Substitutions in a minibinder against a bacterial TetR family regulator

The target was a bacterial TetR family transcriptional regulator, and the binder was a 73-residue miniprotein. All structures and binding outcomes here were estimated by computation and have not been measured.

Target sequence: MYVFWERGYEGSSLSDLTAAMKIGSPSLYAAFGGKEALFREAIERYRERFGRRPPEGETARDAVEAWLRESARGYVEEGHPRGCMVVLAALNCTEQNRPVREFLAAKRRNNLTGVAARLRRAVEEGDLPEDADIERIVRFSGAILHGMSIQARDGAELADLEAVIDTAMTAWPRFLGKKTAPG

Starting design: SRHYTKEEVAEIEEERNEQFDEAEQGLADFAESIEENGGDPAEVDLYDLMKDLYVKNKEEAQEEIKRLKAEAQ

Backbone model:
Amino acid sequence: MYVFWERGYEGSSLSDLTAAMKIGSPSLYAAFGGKEALFREAIERYRERFGRRPPEGETARDAVEAWLRESARGYVEEGHPRGCMVVLAALNCTEQNRPVREFLAAKRRNNLTGVAARLRRAVEEGDLPEDADIERIVRFSGAILHGMSIQARDGAELADLEAVIDTAMTAWPRFLGKKTAPG
Amino acid sequence: SRHYTKEEVAEIEEERNEQFDEAEQGLADFAESIEENGGDPAEVDLYDLMKDLYVKNKEEAQEEIKRLKAEAQ
Repeated sequence: MYVFWERGYEGSSLSDLTAAMKIGSPSLYAAFGGKEALFREAIERYRERFGRRPPEGETARDAVEAWLRESARGYVEEGHPRGCMVVLAALNCTEQNRPVREFLAAKRRNNLTGVAARLRRAVEEGDLPEDADIERIVRFSGAILHGMSIQARDGAELADLEAVIDTAMTAWPRFLGKKTAPG
Repeated sequence: SRHYTKEEVAEIEEERNEQFDEAEQGLADFAESIEENGGDPAEVDLYDLMKDLYVKNKEEAQEEIKRLKAEAQ
């Protein structure tokens, strides 16, 4: 998991990962499925351990803000590589590794479905107006989330990420539709 | 179609058993290498992940062999 998180999919060599095993290729693929299978399993373990808390809070605004702030804390946490493995591991792939890139792109989109579900519930509960721009909130929140991951890898500290979140949350009224947007 | 003779299924089963036996020894060698470098195999994510894949893929291979035996001519 940590090798792929730090070096990315293409920056990791299967021979480096398994050098101590001294096994032939047929056995390696039969028992372990090769580098792509190892990477897919590493992503599943990462998601179970480090990600995927649904946005929670009394309001949709509180839930989204808390989710962003918790993510920022996770991105700079000690004891593992900085940033999000799902965001960082396979942005730039060769053509041969396109399936890995597409796998991660799907996982990144799935991370945002929890945000969308929370926002739809907020409309049903009357917290958000019926004409609230849910898709726009999801896209904006995702852009902030993914950008913070990159900045954390590049050495940003928690205070830097929280400053981004502070500013991002000032945009919240812009999503509330015509009747509830204070301007 | 995929209908194998009984002899062909036996050969497939033997090959799979050899592959998984080799992989099991490879995992043991990996654990030993970790220990020789002062580590604990239980704390190495790559080792633990490969153990899980070994178990999962062995079970899948065993189910495939069962299917081939049921279909063998």

The starting design lay against the target with two helices. From the first, Gln19, Phe20, Glu22, Ala23, Leu27 and Phe30 met target residues between Met21 and Phe32. From the second, Leu46, Leu49, Met50 and Leu53 covered a largely nonpolar surface that included the target's Leu17, Met21, Phe32 and Leu38. Binder Asp48 and Asp52 formed salt bridges with target Arg45, and binder Asn57 hydrogen-bonded to the backbone of target Ala31. Each variant was compared with the incumbent, the best design up to that point.

Bearing Q19E, D45K and Y54W, the binder was predicted to bind about as strongly as before. In the first helix, Glu19 kept the glutamine's packing on target Pro26, Ser27 and Ala30 and added a backbone hydrogen bond to Ser27. In the second, Trp54 settled on target Phe32, which the tyrosine had only grazed, while Lys45 gave up the aspartate's contact with target Met1 and brought a positive charge near target Arg49. Binder Ala42 reached target Tyr2, and binder Asp48 lost its salt bridge. Gains and losses may have cancelled, and the starting design remained the incumbent.

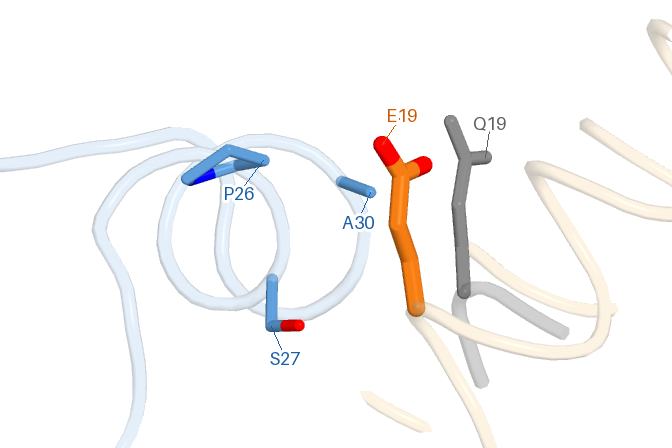
Q19E beside target Pro26, Ser27 and Ala30, with the old side chain in gray, the new one in orange and target residues in blue. The close-ups each come from a single predicted structure, whose polar contacts are dashed; a bond that most other predictions lack is treated as absent in the text.

Within the binder, the F20V change was predicted to decrease affinity sharply. Phe20, in the first helix, had lain on target Ala30 and Ala31, and with valine the complex could not be modelled reliably. Alanines leave a shallow surface that a broad ring can cover, and the short, branched valine probably could not reach across it. The substitution was dropped.

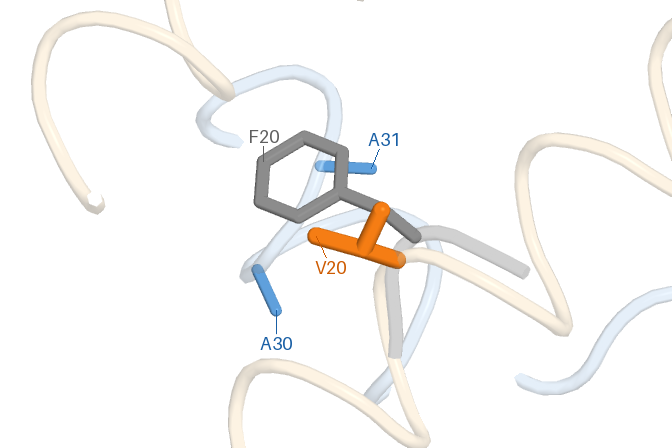
F20V with target Ala30 and Ala31.

For predicted binding to the target, S33E was inconsequential. Ser33, in the first helix, had made no lasting contact, and the longer glutamate only brushed target Ala20, which offers a carboxylate no charged partner. Binder Tyr54 came to rest on target Phe32, but the incumbent stayed.

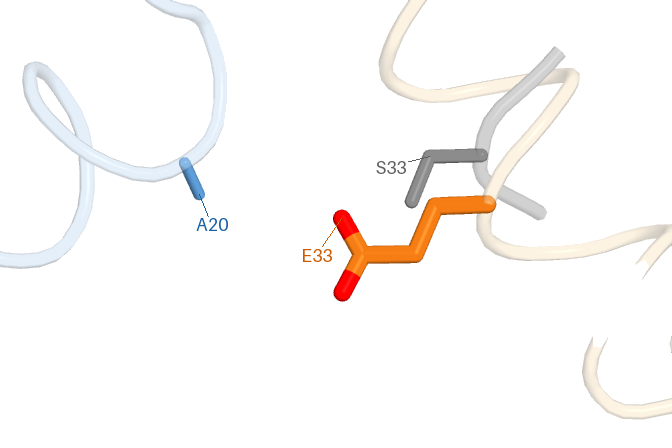
S33E with target Ala20.

Applied together, A23S, Y54F and N57I were predicted to be highly detrimental, and no dependable pose emerged. Ala23 in the first helix had packed on target Phe32, where serine would put a hydroxyl against a nonpolar ring. In the second helix, Tyr54 had only skimmed target Ala31 and Phe32, but Asn57 had made a hydrogen bond to the Ala31 backbone that an isoleucine side chain cannot form. The blame could not be apportioned, and none of the three was kept.

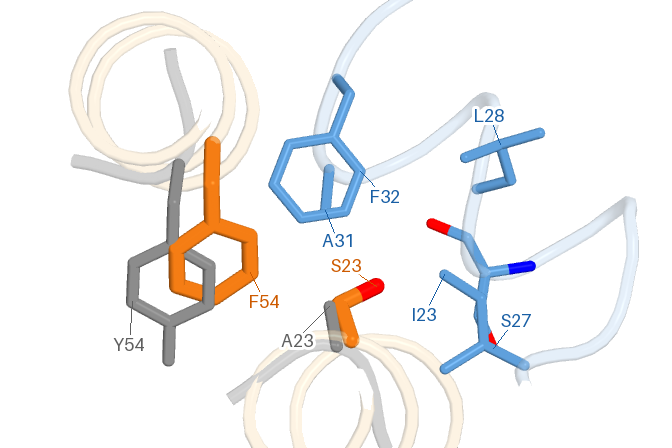
A23S and Y54F, with the variant laid onto the earlier design's pose, near target Ile23, Ser27, Leu28, Ala31 and Phe32.

Once L46V was made, the modelled interaction was preserved as in the incumbent. The valine packed on target Leu17 from the second helix, as the leucine had. A smaller aliphatic group apparently sufficed, but with no advantage to valine, Leu46 stayed.

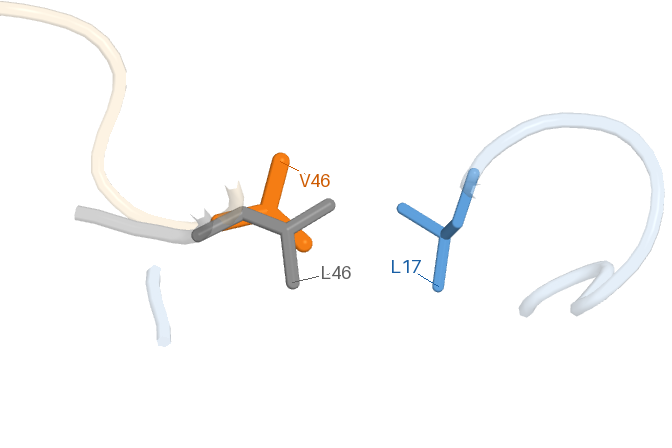
L46V with target Leu17.

The affinity of the F30I, L46F and M50V variant was estimated to be lower than the incumbent's, and its placement was uncertain. Binder Phe30 had contacted target Met21, Leu46 had contacted target Leu17, and Met50 had reached target Met21, Phe32 and Leu38. All three replacements were still hydrophobic, which pointed to shape: shortening positions 30 and 50 may have left gaps, or the ring at 46 may have fitted poorly. The variant was discarded.

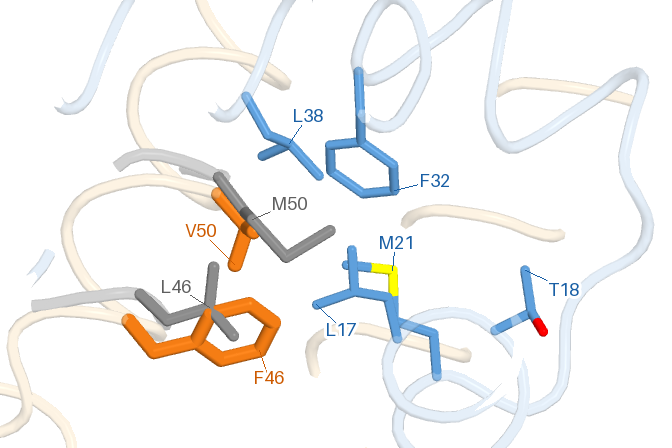
M50V and L46F among target Leu17, Thr18, Met21, Phe32 and Leu38.

Bearing A23I, D48Q and L53Y, the binder was expected to bind far less strongly, and it had no trustworthy pose. Isoleucine added bulk where the small Ala23 had met target Phe32. Glutamine removed the charge that had paired Asp48 with target Arg45, and tyrosine brought a ring and a hydroxyl to where Leu53 had packed on target Phe32, Leu38 and Glu41. Crowding around Phe32 was a plausible but untested cause, and the incumbent was unchanged.

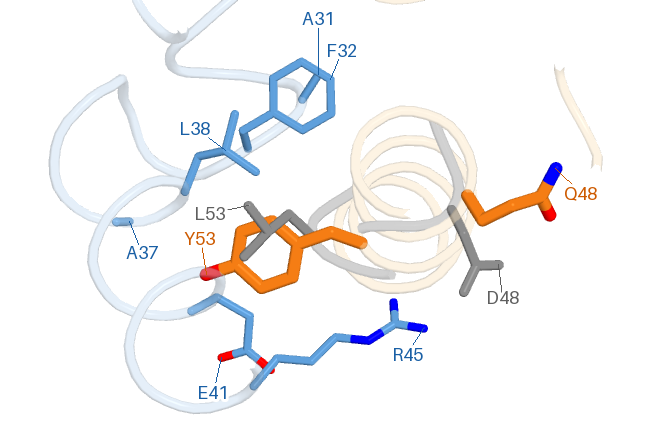
L53Y and D48Q near target Ala31, Phe32, Ala37, Leu38, Glu41 and Arg45.

Within the first helix, the E22F change decreased the predicted affinity and left the binding mode unresolved. Glu22 had packed on target Ile23 and Ser27 while hydrogen-bonding to Ser27 and to the backbone of Gly24, in a target loop. A phenyl ring can make neither bond, so it probably left those polar groups without a partner. Glu22 was retained.

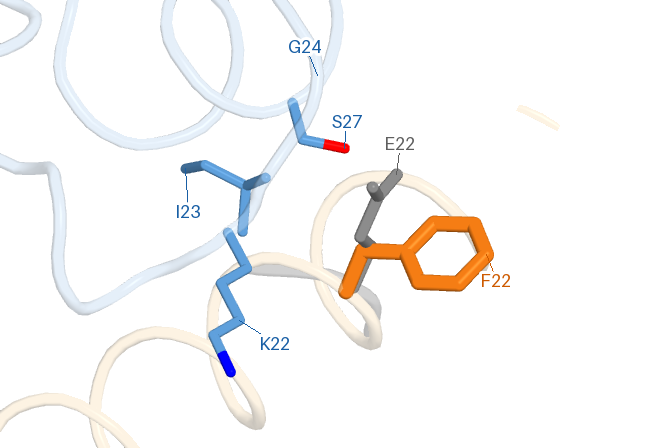
E22F with target Lys22, Ile23, Gly24 and Ser27.

For binding, the combination of L46I, D48H and L53F, all in the second helix, was computed to make little difference. Ile46 left target Leu17 and only grazed Met1, and His48 kept just a glancing contact with target Arg45. Phe53 held the leucine's contacts with target Phe32, Leu38 and Glu41 and extended to Ala37. Binder Asp52 also packed against target Arg45, and binder Tyr54 gained a hydrogen bond between its backbone and that of target Ala31. Position 53 could evidently hold a ring, at least in this company, but the variant was not adopted.

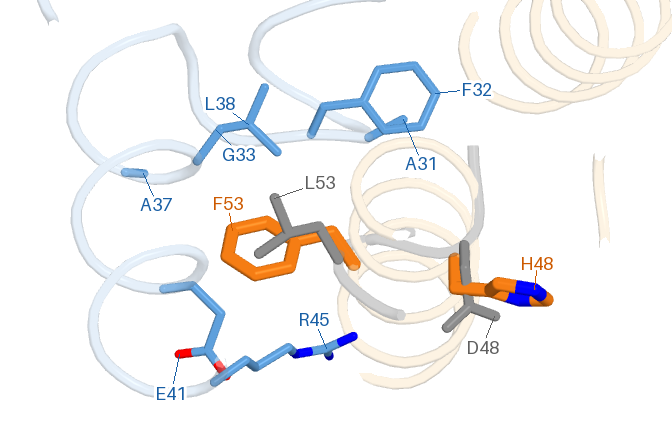
L53F and D48H near target Ala31, Phe32, Gly33, Ala37, Leu38, Glu41 and Arg45.

Applied to this binder, D52A was predicted to be neutral. It removed a salt bridge from the second helix to target Arg45, leaving a methyl group that scarcely met the arginine. Salt bridges near solvent often contribute little because water competes for both charges, and that may have been so here. The incumbent stayed.

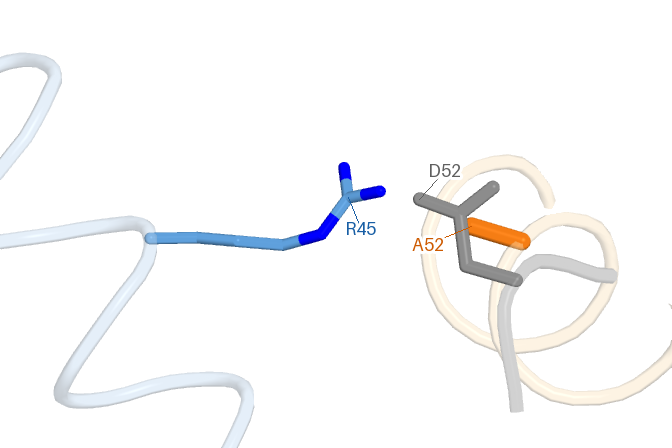
D52A with target Arg45.

Once F20Q, F30G and D48N were made, the predicted interaction was undermined, and the binder could not be placed with confidence. The first helix lost the ring that had covered target Ala30 and Ala31 and the one that had met target Met21, while position 48 lost its charge opposite target Arg45. Glycine also tends to destabilize helices. Given the F20V result, the missing rings seemed the likelier cause, though no substitution was isolated. None was carried forward.

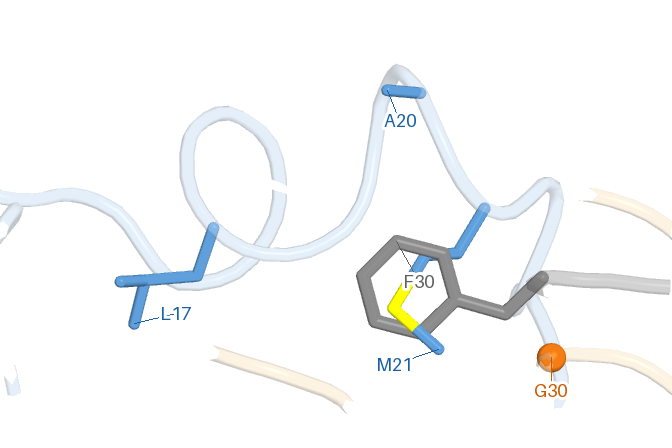
F30G near target Leu17, Ala20 and Met21.

The F30D, M50L and Y54F variant's affinity was estimated to fall below the incumbent's, with no reliable pose to inspect. Aspartate put a charge where Phe30 had lain on the nonpolar target Met21. Leucine replaced the flexible Met50 with a branched side chain against target Met21, Phe32 and Leu38, and position 54, at the margin of the interface, lost its hydroxyl. The charge was the most obvious chemical mismatch, but the effects were not separated, and the variant was set aside.

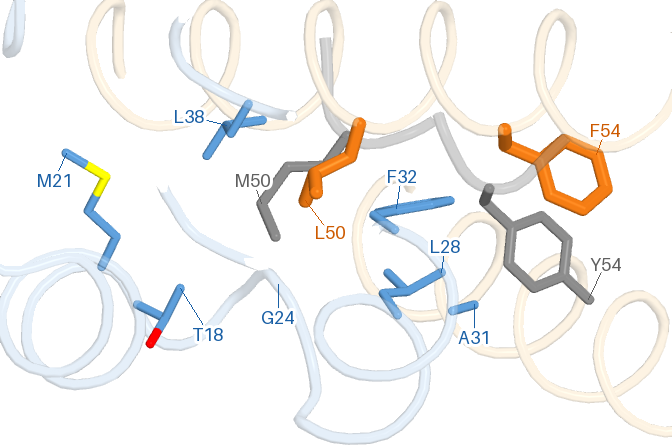
M50L and Y54F near target Thr18, Met21, Gly24, Leu28, Ala31, Phe32 and Leu38.

Bearing the N57W substitution, the binder was predicted to bind much less strongly, and its position became uncertain. From the second helix, Asn57 had both packed on target Ala31 and hydrogen-bonded to its backbone. A bulky indole probably could not reproduce that close polar fit. The result agreed with the loss in the variant containing N57I, and Asn57 stayed.

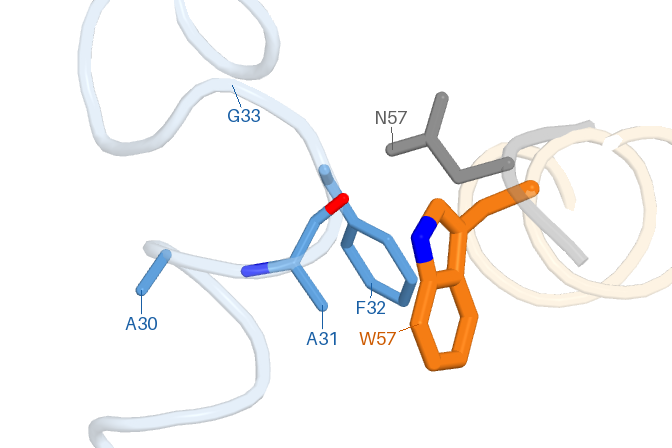
N57W with target Ala30, Ala31, Phe32 and Gly33.

Within the second helix, the M50F change increased the binder's predicted affinity. Phe50 kept the methionine's contacts with target Met21, Phe32 and Leu38 and also reached Leu17 and Thr18. Nearby, binder Phe30 gained contact with target Ala20, while binder Leu27 drew away from target Met21. The broad, rigid ring seemed to fill this hydrophobic hollow more completely, and the M50F variant became the incumbent.

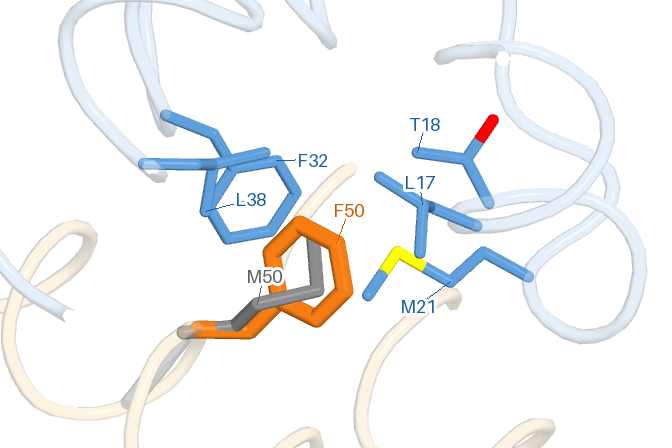
M50F among target Leu17, Thr18, Met21, Phe32 and Leu38.

For modelled binding, D29N on the new incumbent was of no real consequence. Asp29, in the first helix, had only skirted target Ala20 and Met21. Asparagine packed on Met21 and hydrogen-bonded to its backbone, as suits an amide that can donate a hydrogen bond. The added contacts did not explain the flat result, and the substitution was not kept on its own.

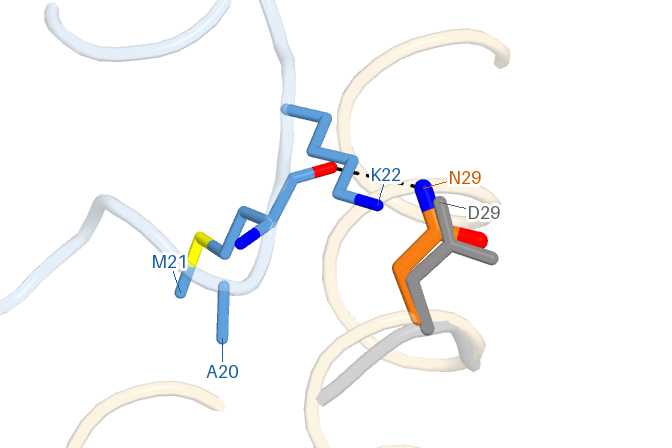
D29N with target Ala20, Met21 and Lys22.

Applied to the incumbent, D29N, A42Y and D52S were predicted to be strongly beneficial. Asn29 again engaged target Met21. In the second helix, Ala42 had made no persistent contact, whereas Tyr42 packed on target Tyr2, Glu6 and Pro81 and hydrogen-bonded to Glu6. Ser52 gave up the salt bridge to target Arg45 but replaced a like-charge approach to target Glu41 with a hydrogen bond. Binder Asp48 lost its salt bridge to Arg45, and binder Leu49 its packing on that residue. Since D29N alone had been neutral, the new tyrosine patch and the relief of repulsion were the likelier sources of the gain, though neither was tested alone. All three substitutions were kept.

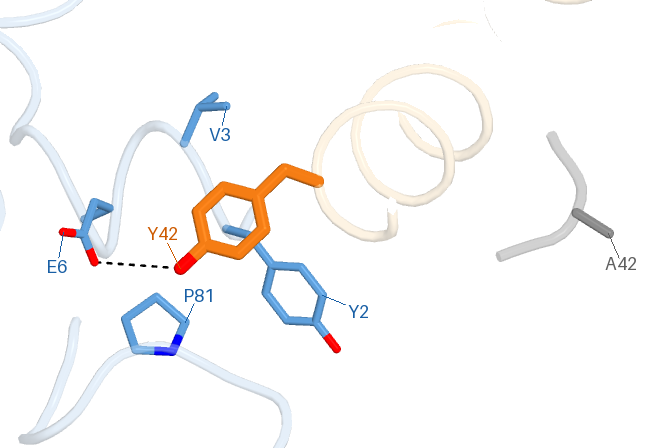
A42Y, with the old binder laid onto the new pose, near target Tyr2, Val3, Glu6 and Pro81.

This variant, carrying D29N, A42Y, M50F and D52S, was the best overall. It had a confidently modelled interface and was predicted to bind far better than the starting design.

Final design: SRHYTKEEVAEIEEERNEQFDEAEQGLANFAESIEENGGDPYEVDLYDLFKSLYVKNKEEAQEEIKRLKAEAQ

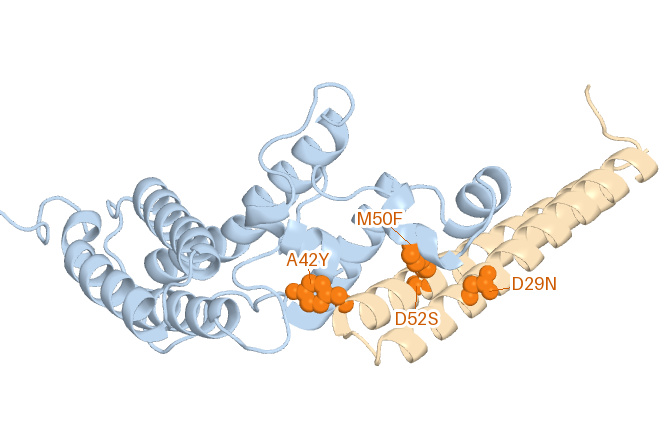
The whole final complex, with the target in pale blue, the binder in pale orange and the side chains that differ from the start as orange spheres.

The predictions favored a binder that filled the target's hydrophobic surface around Leu17, Met21, Phe32 and Leu38, with phenylalanine at binder position 50 and nonpolar neighbours at 27, 46 and 53. They also favored Phe20 over target Ala30 and Ala31, and polar side chains, Glu22 and Asn57, where the target presented backbone groups at Gly24 and Ala31. Every variant that replaced binder Ala23 or Phe30 fared worse, although always alongside other substitutions. At the edges, the best design combined Tyr42 against target Tyr2, Glu6 and Pro81 with uncharged hydrogen-bonding residues at 29 and 52, while the salt bridges to target Arg45 appeared dispensable. The changes to avoid, by these predictions, were shrinking the ring at binder position 20 and putting bulky aromatics in place of the hydrogen-bonding residues at 22 and 57.